Designing a minibinder against a Chloroflexota adenylate kinase

The target, adenylate kinase from Chloroflexota: MIYFIVGAPRAGKSLLSQRLCTTLKVGWVSTDLLMELLRVANAAGRKMKWDAAPEAITTNAQWFFPYLERFVWGVSSLVDNYVIEGVDFLPAQVAQLSTQYPIRAVFLGCSRLTLEDLNQYAGRSGYGRLPEELRRQIVEDVPCWSAFIRQEAERFGYAYVDMASDFSQRLVEAEGVLTLHV

The starting binder, 71 residues long: SFLFFYFFKMLNLSDKEIEEIKKAAKKQLKKVEKMPDDTEEQRLYKQNLRNAIKEIQVELEIMEIQNKKKQ

Backbone model:
């Protein structure tokens, strides 16, 4: 089984990935790591930048899809269960891959994000070390990104979990979506 | 396992690009070692990232050896 944990930045994807790794004793990767390697390789020819516009999110996901598909093929051939989490692919692409692979997915967002939230997680993400102007931009962009992800998840019939309130309870809800009938 | 091997093969990396990714992998590993590890969840997170980066390093070494055999 491939477990996809997808959605907006700062929505708790890495925390949910940690819970699944503990519960199911499975491996885990973030697409952030894959995208970092692609950026350094220079052969891909693309600089990755923060852009929360729905059109830019879609363009980035379309560009990444051949690499995601190849990675999923490799994972499905080598291990029984694996967790892939990230911001770099969309519900439409998960639906396409689900025609070929056994996939379970949950989509996370955060309808409200504050500067205090960024500062609390500085050690995990490094967002608290960013210039104040960029941190304020993230606070505005994450809810917009989340709204787009919610719309797309609902359109393709995937579960969406808003992590903005009752965070611990929402983690349990999101884990339940992935582990139902396991 | 070779989770990243075919992903890297898709990139058709030069010797220079392999060296740059090896440097980036070392930097990422240093960042991972500085992450908090006060809870079991934090320790598991660090260990999973460490394992992924170490696997990438091994696969890059294999690719480097294979490229030298083609020369």
């Amino acid at each position: 089984m491939i477990y996809f944990i997808v959605g907006a930045p700062r929505a708790g994807k890495s925390l949910l990935s940690q819970r699944l790794c503990t519960t199911l004793k499975v491996g885990w990767v973030s697409t952030d790591l894959l995208m970092e390697l692609l950026r350094v390789a220079n052969a891909a020819g693309r600089k990755m930048k923060w852009d929360a516009a729905p059109e830019a999110i879609t363009t980035n996901a379309q560009w990444f899809f051949p690499y995601l598909e190849r990675f999923v093929w490799g994972v499905s051939s080598l291990v029984d269960n694996y967790v892939i989490e990230g911001v770099d692919f969309l519900p439409a692409q998960v639906a396409q891959l689900s025609t070929q692979y056994p996939i379970r997915a949950v989509f996370l967002g955060c309808s409200r994000l504050t500067l205090e939230d960024l500062n609390q997680y500085a050690g995990r993400s490094g967002y608290g070390r960013l210039p104040e102007e960029l941190r304020r931009q993230i606070v505005e962009d994450v809810p917009c990104w989340s709204a787009f992800i919610r719309q797309e998840a609902e359109r393709f019939g995937y579960a969406y979990v808003d992590m903005a309130s009752d965070f611990s309870q929402r983690l349990v809800e999101a884990e339940g979506v992935l582990t139902l009938h396991v | 396992s070779f989770l990243f091997f075919y992903f890297f093969k898709m990139l058709n990396l030069s010797d220079k690009e392999i060296e740059e990714i090896k440097k980036a992998a070392k930097k990422q590993l240093k960042k991972v070692e500085k992450m908090p590890d006060d809870t079991e969840e934090q320790r598991l997170y660090k260990q999973n990232l460490r394992n992924a980066i170490k696997e990438i390093q091994v696969e890059l070494e294999i690719m480097e050896i294979q490229n030298k055999k083609k020369q």

The site is largely helical. One target patch includes L33, L34, L37, L38, V40, A41, Y67, R70 and F71, and faces mainly the binder's first and second helices. Another runs from S14, L15 and Q18 to W28, on a strand, and faces the binder's third helix. Every structure and every effect on binding described here is a computer prediction, not a measurement.

Each variant is made from the running best, initially the starting binder, and compared with it. Substitutions always refer to binder residues.

1. The binder's N48, on the third helix, rests against the target's W28. Is N48Q worth pursuing for binding? No, it is predicted to bind worse, and it is dropped. The variant cannot be placed reliably on the target, so its contacts are unknown. Glutamine keeps the amide but adds a carbon, and that reach may fit poorly beside the tryptophan.

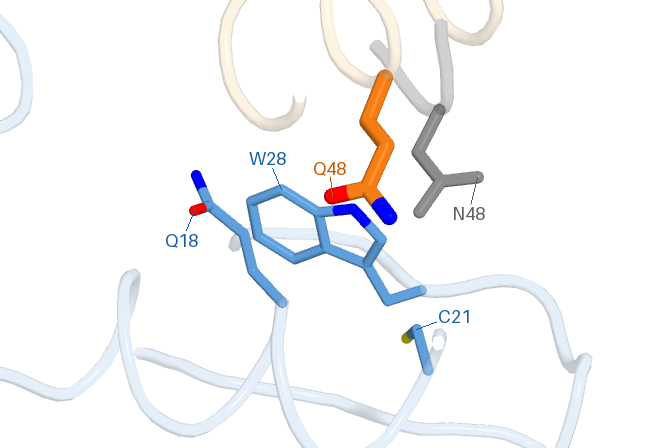
N48Q near the target's Q18, C21 and W28, with the old side chain gray, the new one orange and target residues blue. Here and below, any dashes link polar atoms that lie close in one sampled model; some don't hold up in repeat predictions, and the text doesn't count them.

2. On the binder's first helix, L11 lies against the target's L38 and Y67. Can L11M out-bind the running best? No, the prediction is roughly a tie, so leucine stays. Methionine keeps L38 and lets go of Y67. The two side chains are hydrophobic and similar in size, which probably makes either acceptable.

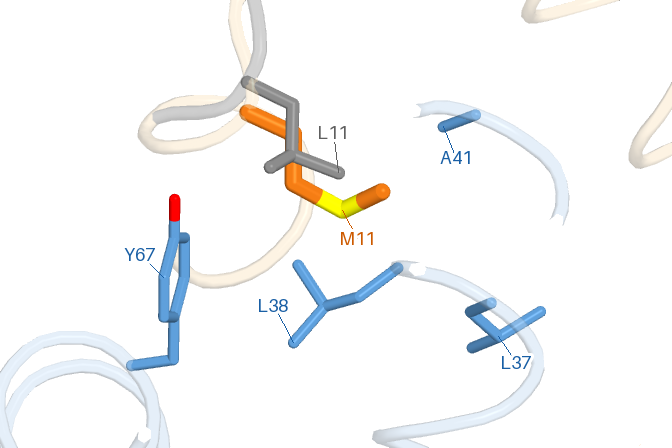
L11M with the target's L37, L38, A41 and Y67.

3. The binder's M10 meets the target's P66, Y67 and R70, its I21 meets V40 and A41, and its Y45 meets S14, Q18 and W28. Which direction does binding move with M10L/I21R/Y45M? Downward, in the prediction, and no dependable binding arrangement emerges. Placing a charge against a nonpolar patch and removing an aromatic ring from beside W28 could both be costly, but the three effects cannot be separated.

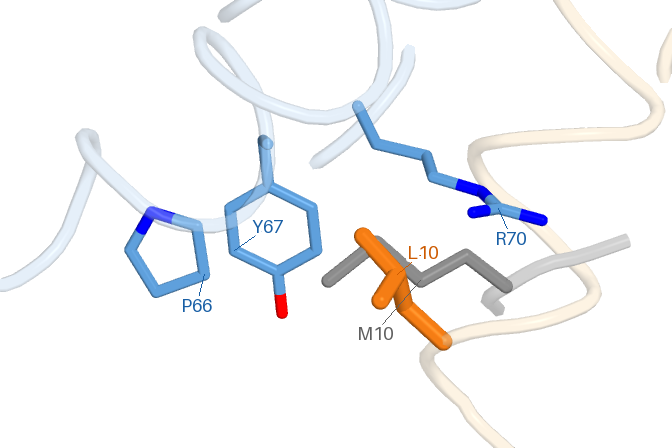
M10L with the target's P66, Y67 and R70.

4. F2, in the binder's opening loop, only grazes the target's L78. Is F2E enhancing, neutral or detrimental for affinity? Detrimental, as computed, with the binder's placement left uncertain. So faint a contact does little to explain this, though a carboxylate may be unwelcome near the leucine. The starting binder remains the running best.

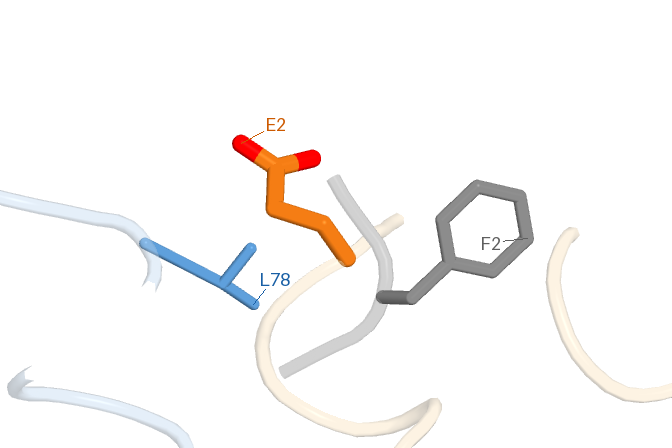
F2E beside the target's L78.

5. A52, on the binder's third helix, has no lasting contact with the target. Does A52N merit keeping? Yes, it is predicted to bind far better, and it becomes the running best. Asparagine forms a hydrogen bond to the backbone of the target's W28, which a methyl side chain cannot do. Contacts shift elsewhere too: the binder's E41 gains the target's L15, while its Y6 trades W73 for L78. The gain belongs to this single substitution, and the likely reason is that the new bond anchors the helix to the strand.

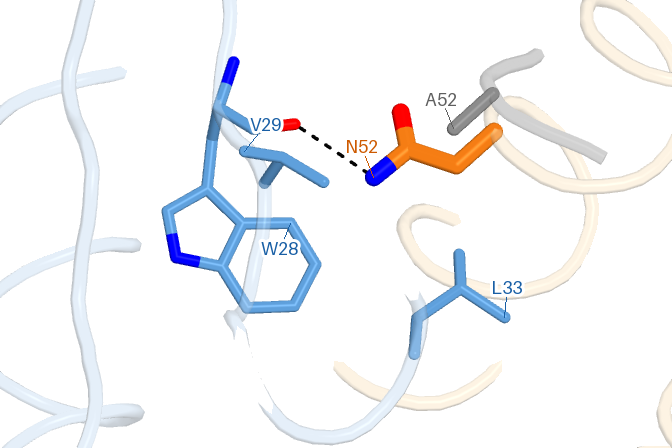
A52N with the target's W28, V29 and L33.

6. The binder's Y6 now touches the target's L78, its L11 touches Y67, and its E41, on the third helix, touches L15. Can Y6G/L11M/E41F outdo the running best? Yes, the prediction says it can, and all three substitutions are carried forward. G6 only skims the target's R70 and W73, M11 spans L37, L38 and Y67, and F41 covers L15 and Q18. The binder's F4 also gains the target's L33, and its F7 gains L37. A ring plausibly suits L15 better than a charge does, and removing the tyrosine may let the first helix settle, but no substitution can claim the credit alone.

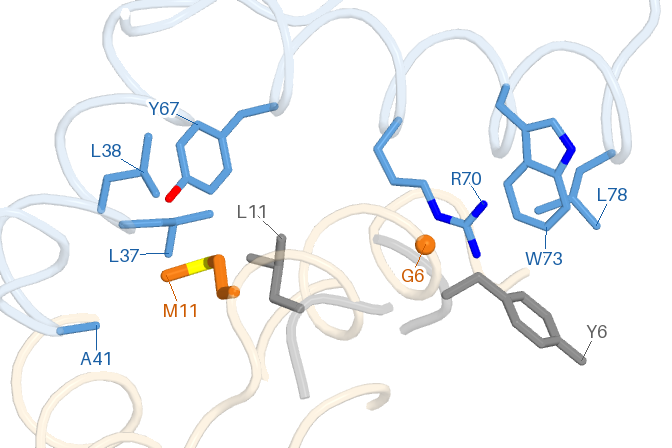
L11M and Y6G with the target's L37, L38, Y67, R70, W73 and L78.

7. The binder's M10 contacts the target's P66, Y67 and R70, and its I21 brushes L37, V40 and A41. Its L44 meets the target's Q18, while L49 has no regular partner. Which way does binding go with M10A/I21L/L44W/L49H? Upward, by prediction, making this the running best. A10 retains the target's Y67 and R70, and L21 sits firmly on L37, V40 and A41. W44 spreads across the target's S17, Q18, C21 and W28, and H49 also reaches W28. The broader coverage probably outweighs the loss of a hydrogen bond from the binder's N48 to the target's W28 backbone, though each substitution's share is unknown.

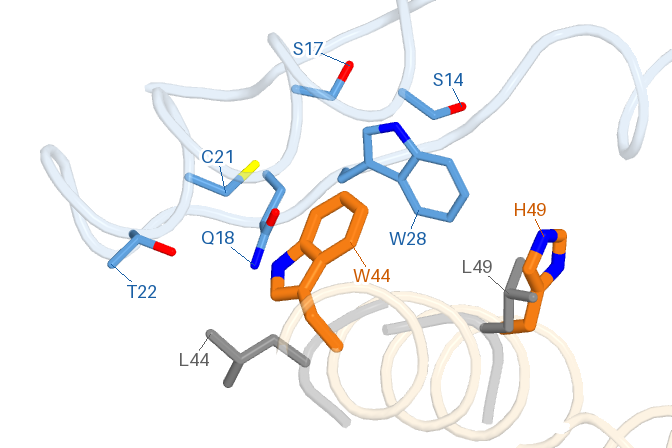
L44W and L49H with the target's S17, Q18, C21 and W28.

8. The binder's E17 lies against the target's A41, its L21 against L37, V40 and A41, and its F41 against S14, L15 and Q18. How should E17R/L21Y/F41L be classed: enhancing, neutral or detrimental? Detrimental to predicted affinity, so it is set aside. R17 hydrogen-bonds to the target's A41 backbone, L41 adds G123, and the binder's K31 forms a salt bridge with the target's E36. Yet Y21 misses V40, and the binder's F4, F7 and A10 lose the target's L33, L37 and Y67, respectively. New polar bonds apparently fail to repay the looser packing.

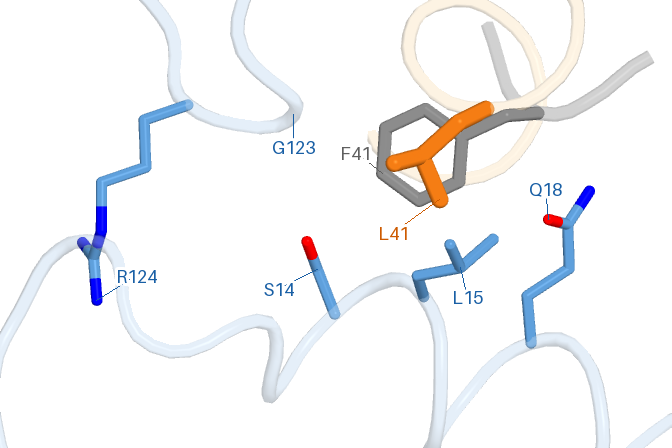
F41L with the target's S14, L15, Q18 and G123.

9. The binder's G6 skims the target's R70 and W73, its M11 meets L38 and Y67, and its L21 meets L37, V40 and A41. Is G6Y/M11L/L21V, which restores two starting residues, worth pursuing? No, its modelled binding is weaker. Y6 reaches the target's W73, G74 and L78, and L11 keeps methionine's partners, but the shorter V21 loses V40. The same first-helix contacts disappear as in variant 8. Both variants replace L21, which suggests that leucine helps seat the binder, although neither tests it alone.

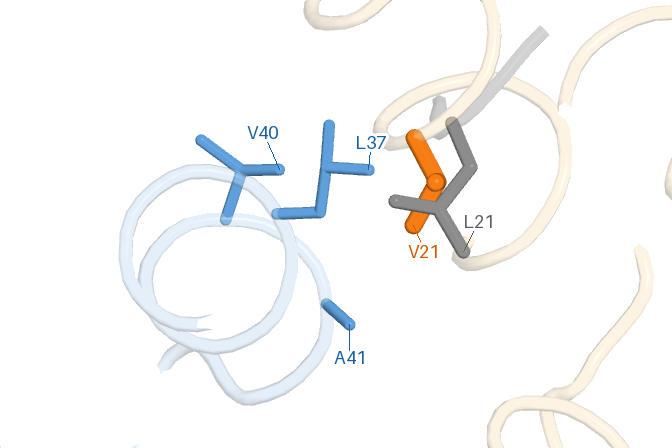
L21V with the target's L37, V40 and A41.

10. E20, on the binder's second helix, makes glancing contact with the target's V40. Can E20F beat the running best? No, it is predicted to fall short, and glutamate stays. The ring does settle against V40, and the binder's L3 gains the target's V75 and V79, so the contacts do not explain the decline. More contact need not mean a better design.

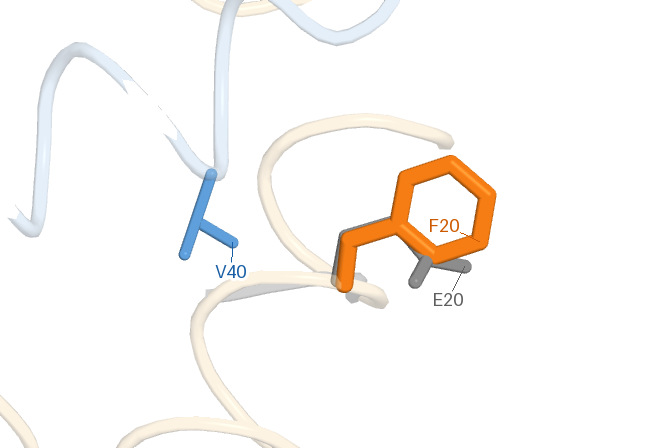
E20F beside the target's V40.

11. The binder's F4 nestles among the target's V29, L33, L34 and F71, while its F2, L13 and E40 lightly touch L78, A41 and Q18, respectively. Where does F2Y/F4N/L13I/E40D take binding? Sharply downward, as modelled. Y2, N4 and I13 hold no consistent contact, D40 still grazes the target's Q18, and the binder's F7 and A10 lose L37 and Y67. F4N is the leading suspect, since a small polar amide is a poor replacement for a ring in a hydrophobic pocket.

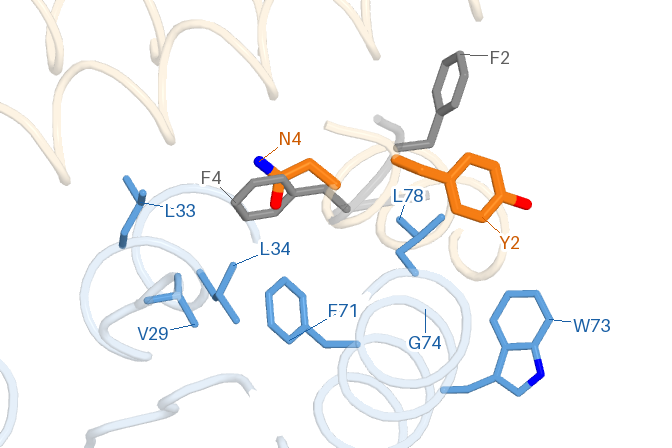
F4N and F2Y with the target's V29, L33, L34, F71 and L78.

12. The binder's F7 is surrounded by the target's L34, L37, L38, Y67 and F71. Its L13 grazes the target's A41, its F41 covers S14, L15 and Q18, and its N48 meets W28. Does F7M/L13F/F41L/N48Q enhance affinity, leave it alone or harm it? The computed effect is severely detrimental, with no trustworthy placement of the binder. Losing the well-enclosed F7 ring may matter greatly, but N48Q was already unfavorable in the starting binder, so the blame is unresolved.

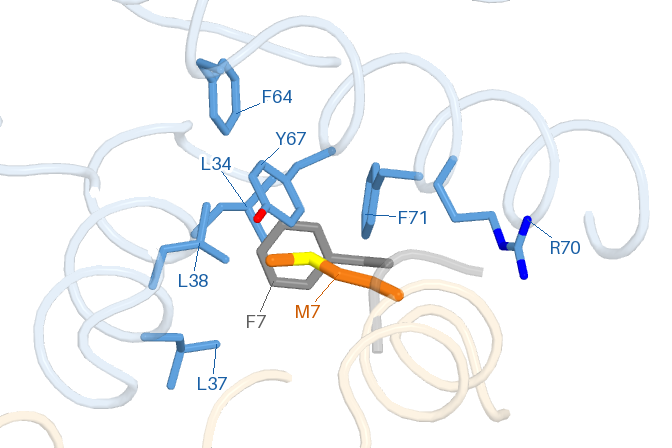
F7M with the target's L34, L37, L38, Y67 and F71.

13. The binder's F41 rests on the target's S14, L15 and Q18. Is F41Y worth taking up? Not for binding, which is predicted to be about the same, so phenylalanine stays. Tyrosine keeps those contacts and adds a hydrogen bond to the target's S14. That bond may merely repay the cost of taking the hydroxyls out of water.

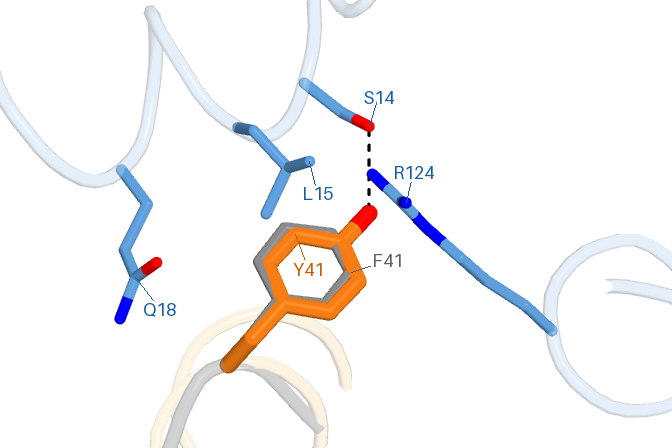
F41Y with the target's S14, L15, Q18 and R124.

14. The binder's F5 has no stable target partner, its E20 brushes the target's V40, and its L21 lies on L37, V40 and A41. Can F5L/E20D/L21D out-bind the running best? No, it falls far short in the prediction, and where it would sit is unclear. L21D probably puts a charge against a hydrophobic patch, and neighboring aspartates may also weaken the second helix. Neither explanation is tested separately.

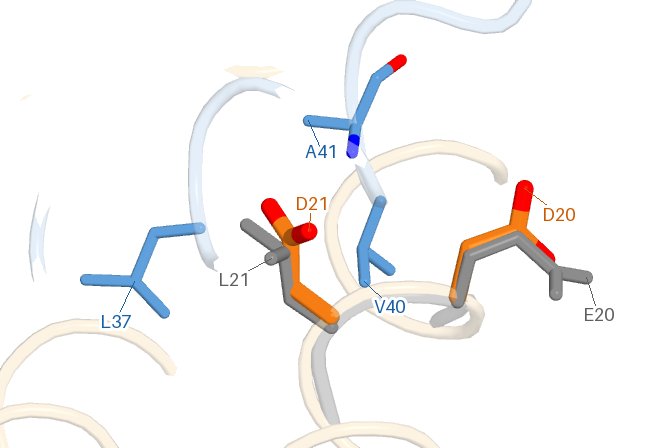
L21D and E20D, laid onto the earlier design's pose, with the target's L37, V40 and A41.

15. The binder's F4 occupies the pocket lined by the target's V29, L33, L34 and F71. Which direction does binding move with F4V? Steeply downward, according to the prediction. Valine reaches only F71, and the binder's F7, A10 and L21 lose the target's L37, Y67 and V40, respectively. This substitution stands alone, and together with F4N it suggests that the pocket needs bulk as well as hydrophobicity.

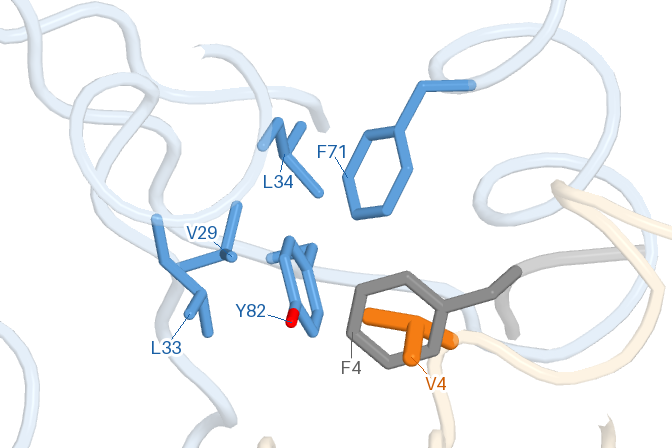
F4V with the target's V29, L33, L34 and F71.

16. The binder's A10 touches the target's Y67 and R70, its F41 touches S14, L15 and Q18, and its W44 spans S17, Q18, C21 and W28. Is A10Q/F41Y/W44T enhancing, neutral or detrimental? Detrimental, as predicted, and it is not kept. Q10 adds the target's P66 and the binder's N48 regains its backbone hydrogen bond, but Y41 loses S14, T44 retains only Q18, and H49 leaves W28. F41Y alone was neutral, so the lost tryptophan surface is the likeliest cause, though A10Q may contribute.

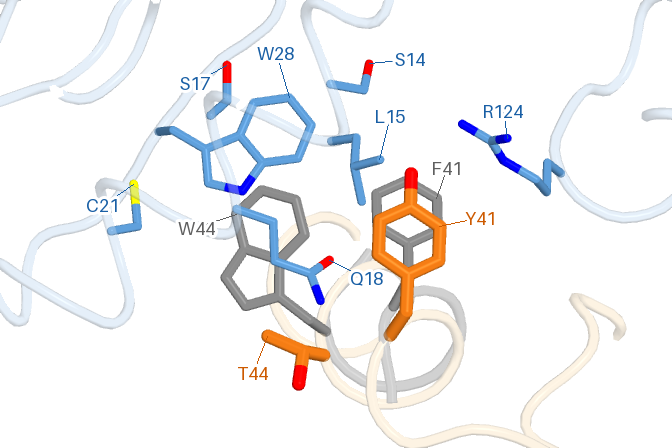
F41Y and W44T with the target's S14, L15, S17, Q18, C21 and W28.

The overall best is variant 7, which carries Y6G/M10A/L11M/I21L/E41F/L44W/L49H/A52N. It is predicted to bind far better than the starting binder, with a confidently modelled interface.

Its sequence: SFLFFGFFKAMNLSDKEIEELKKAAKKQLKKVEKMPDDTEFQRWYKQNHRNNIKEIQVELEIMEIQNKKKQ

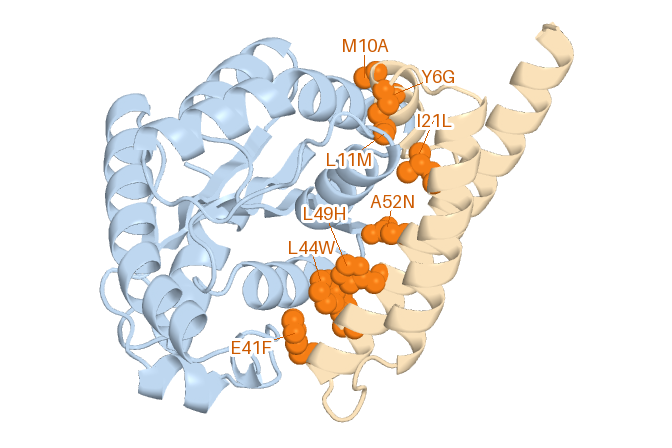
The final complex, with the target pale blue, the binder pale orange and side chains that differ from the start as orange spheres.

What does this target want from a binder? The predictions favor well-filled hydrophobic patches and a precisely placed polar anchor. On the binder's first helix, they favor phenylalanine at 4, against the target's V29, L33, L34 and F71, and probably at 7, against L34, L37, L38, Y67 and F71. Leucine or methionine serves at binder position 11, and small residues at 6 and 10 belong to favorable combinations. On the second helix, leucine at 21 appears best matched to the target's L37, V40 and A41.

On the binder's third helix, the clearest predicted gain comes from asparagine at 52, bonded to the target's W28 backbone. The binder's W44, Y45, N48 and H49 gather around that same tryptophan, and phenylalanine or tyrosine at 41 covers the target's S14, L15 and Q18. Support for the rings at 41, 44 and 49 comes from grouped substitutions and is less certain.

The predictions argue against a small side chain at binder position 4, glutamate at 2, phenylalanine at 20 and glutamine at 48, and more tentatively against a charge at 21 or a small residue at 44. They give no reason to trade established packing for an extra hydrogen bond or salt bridge.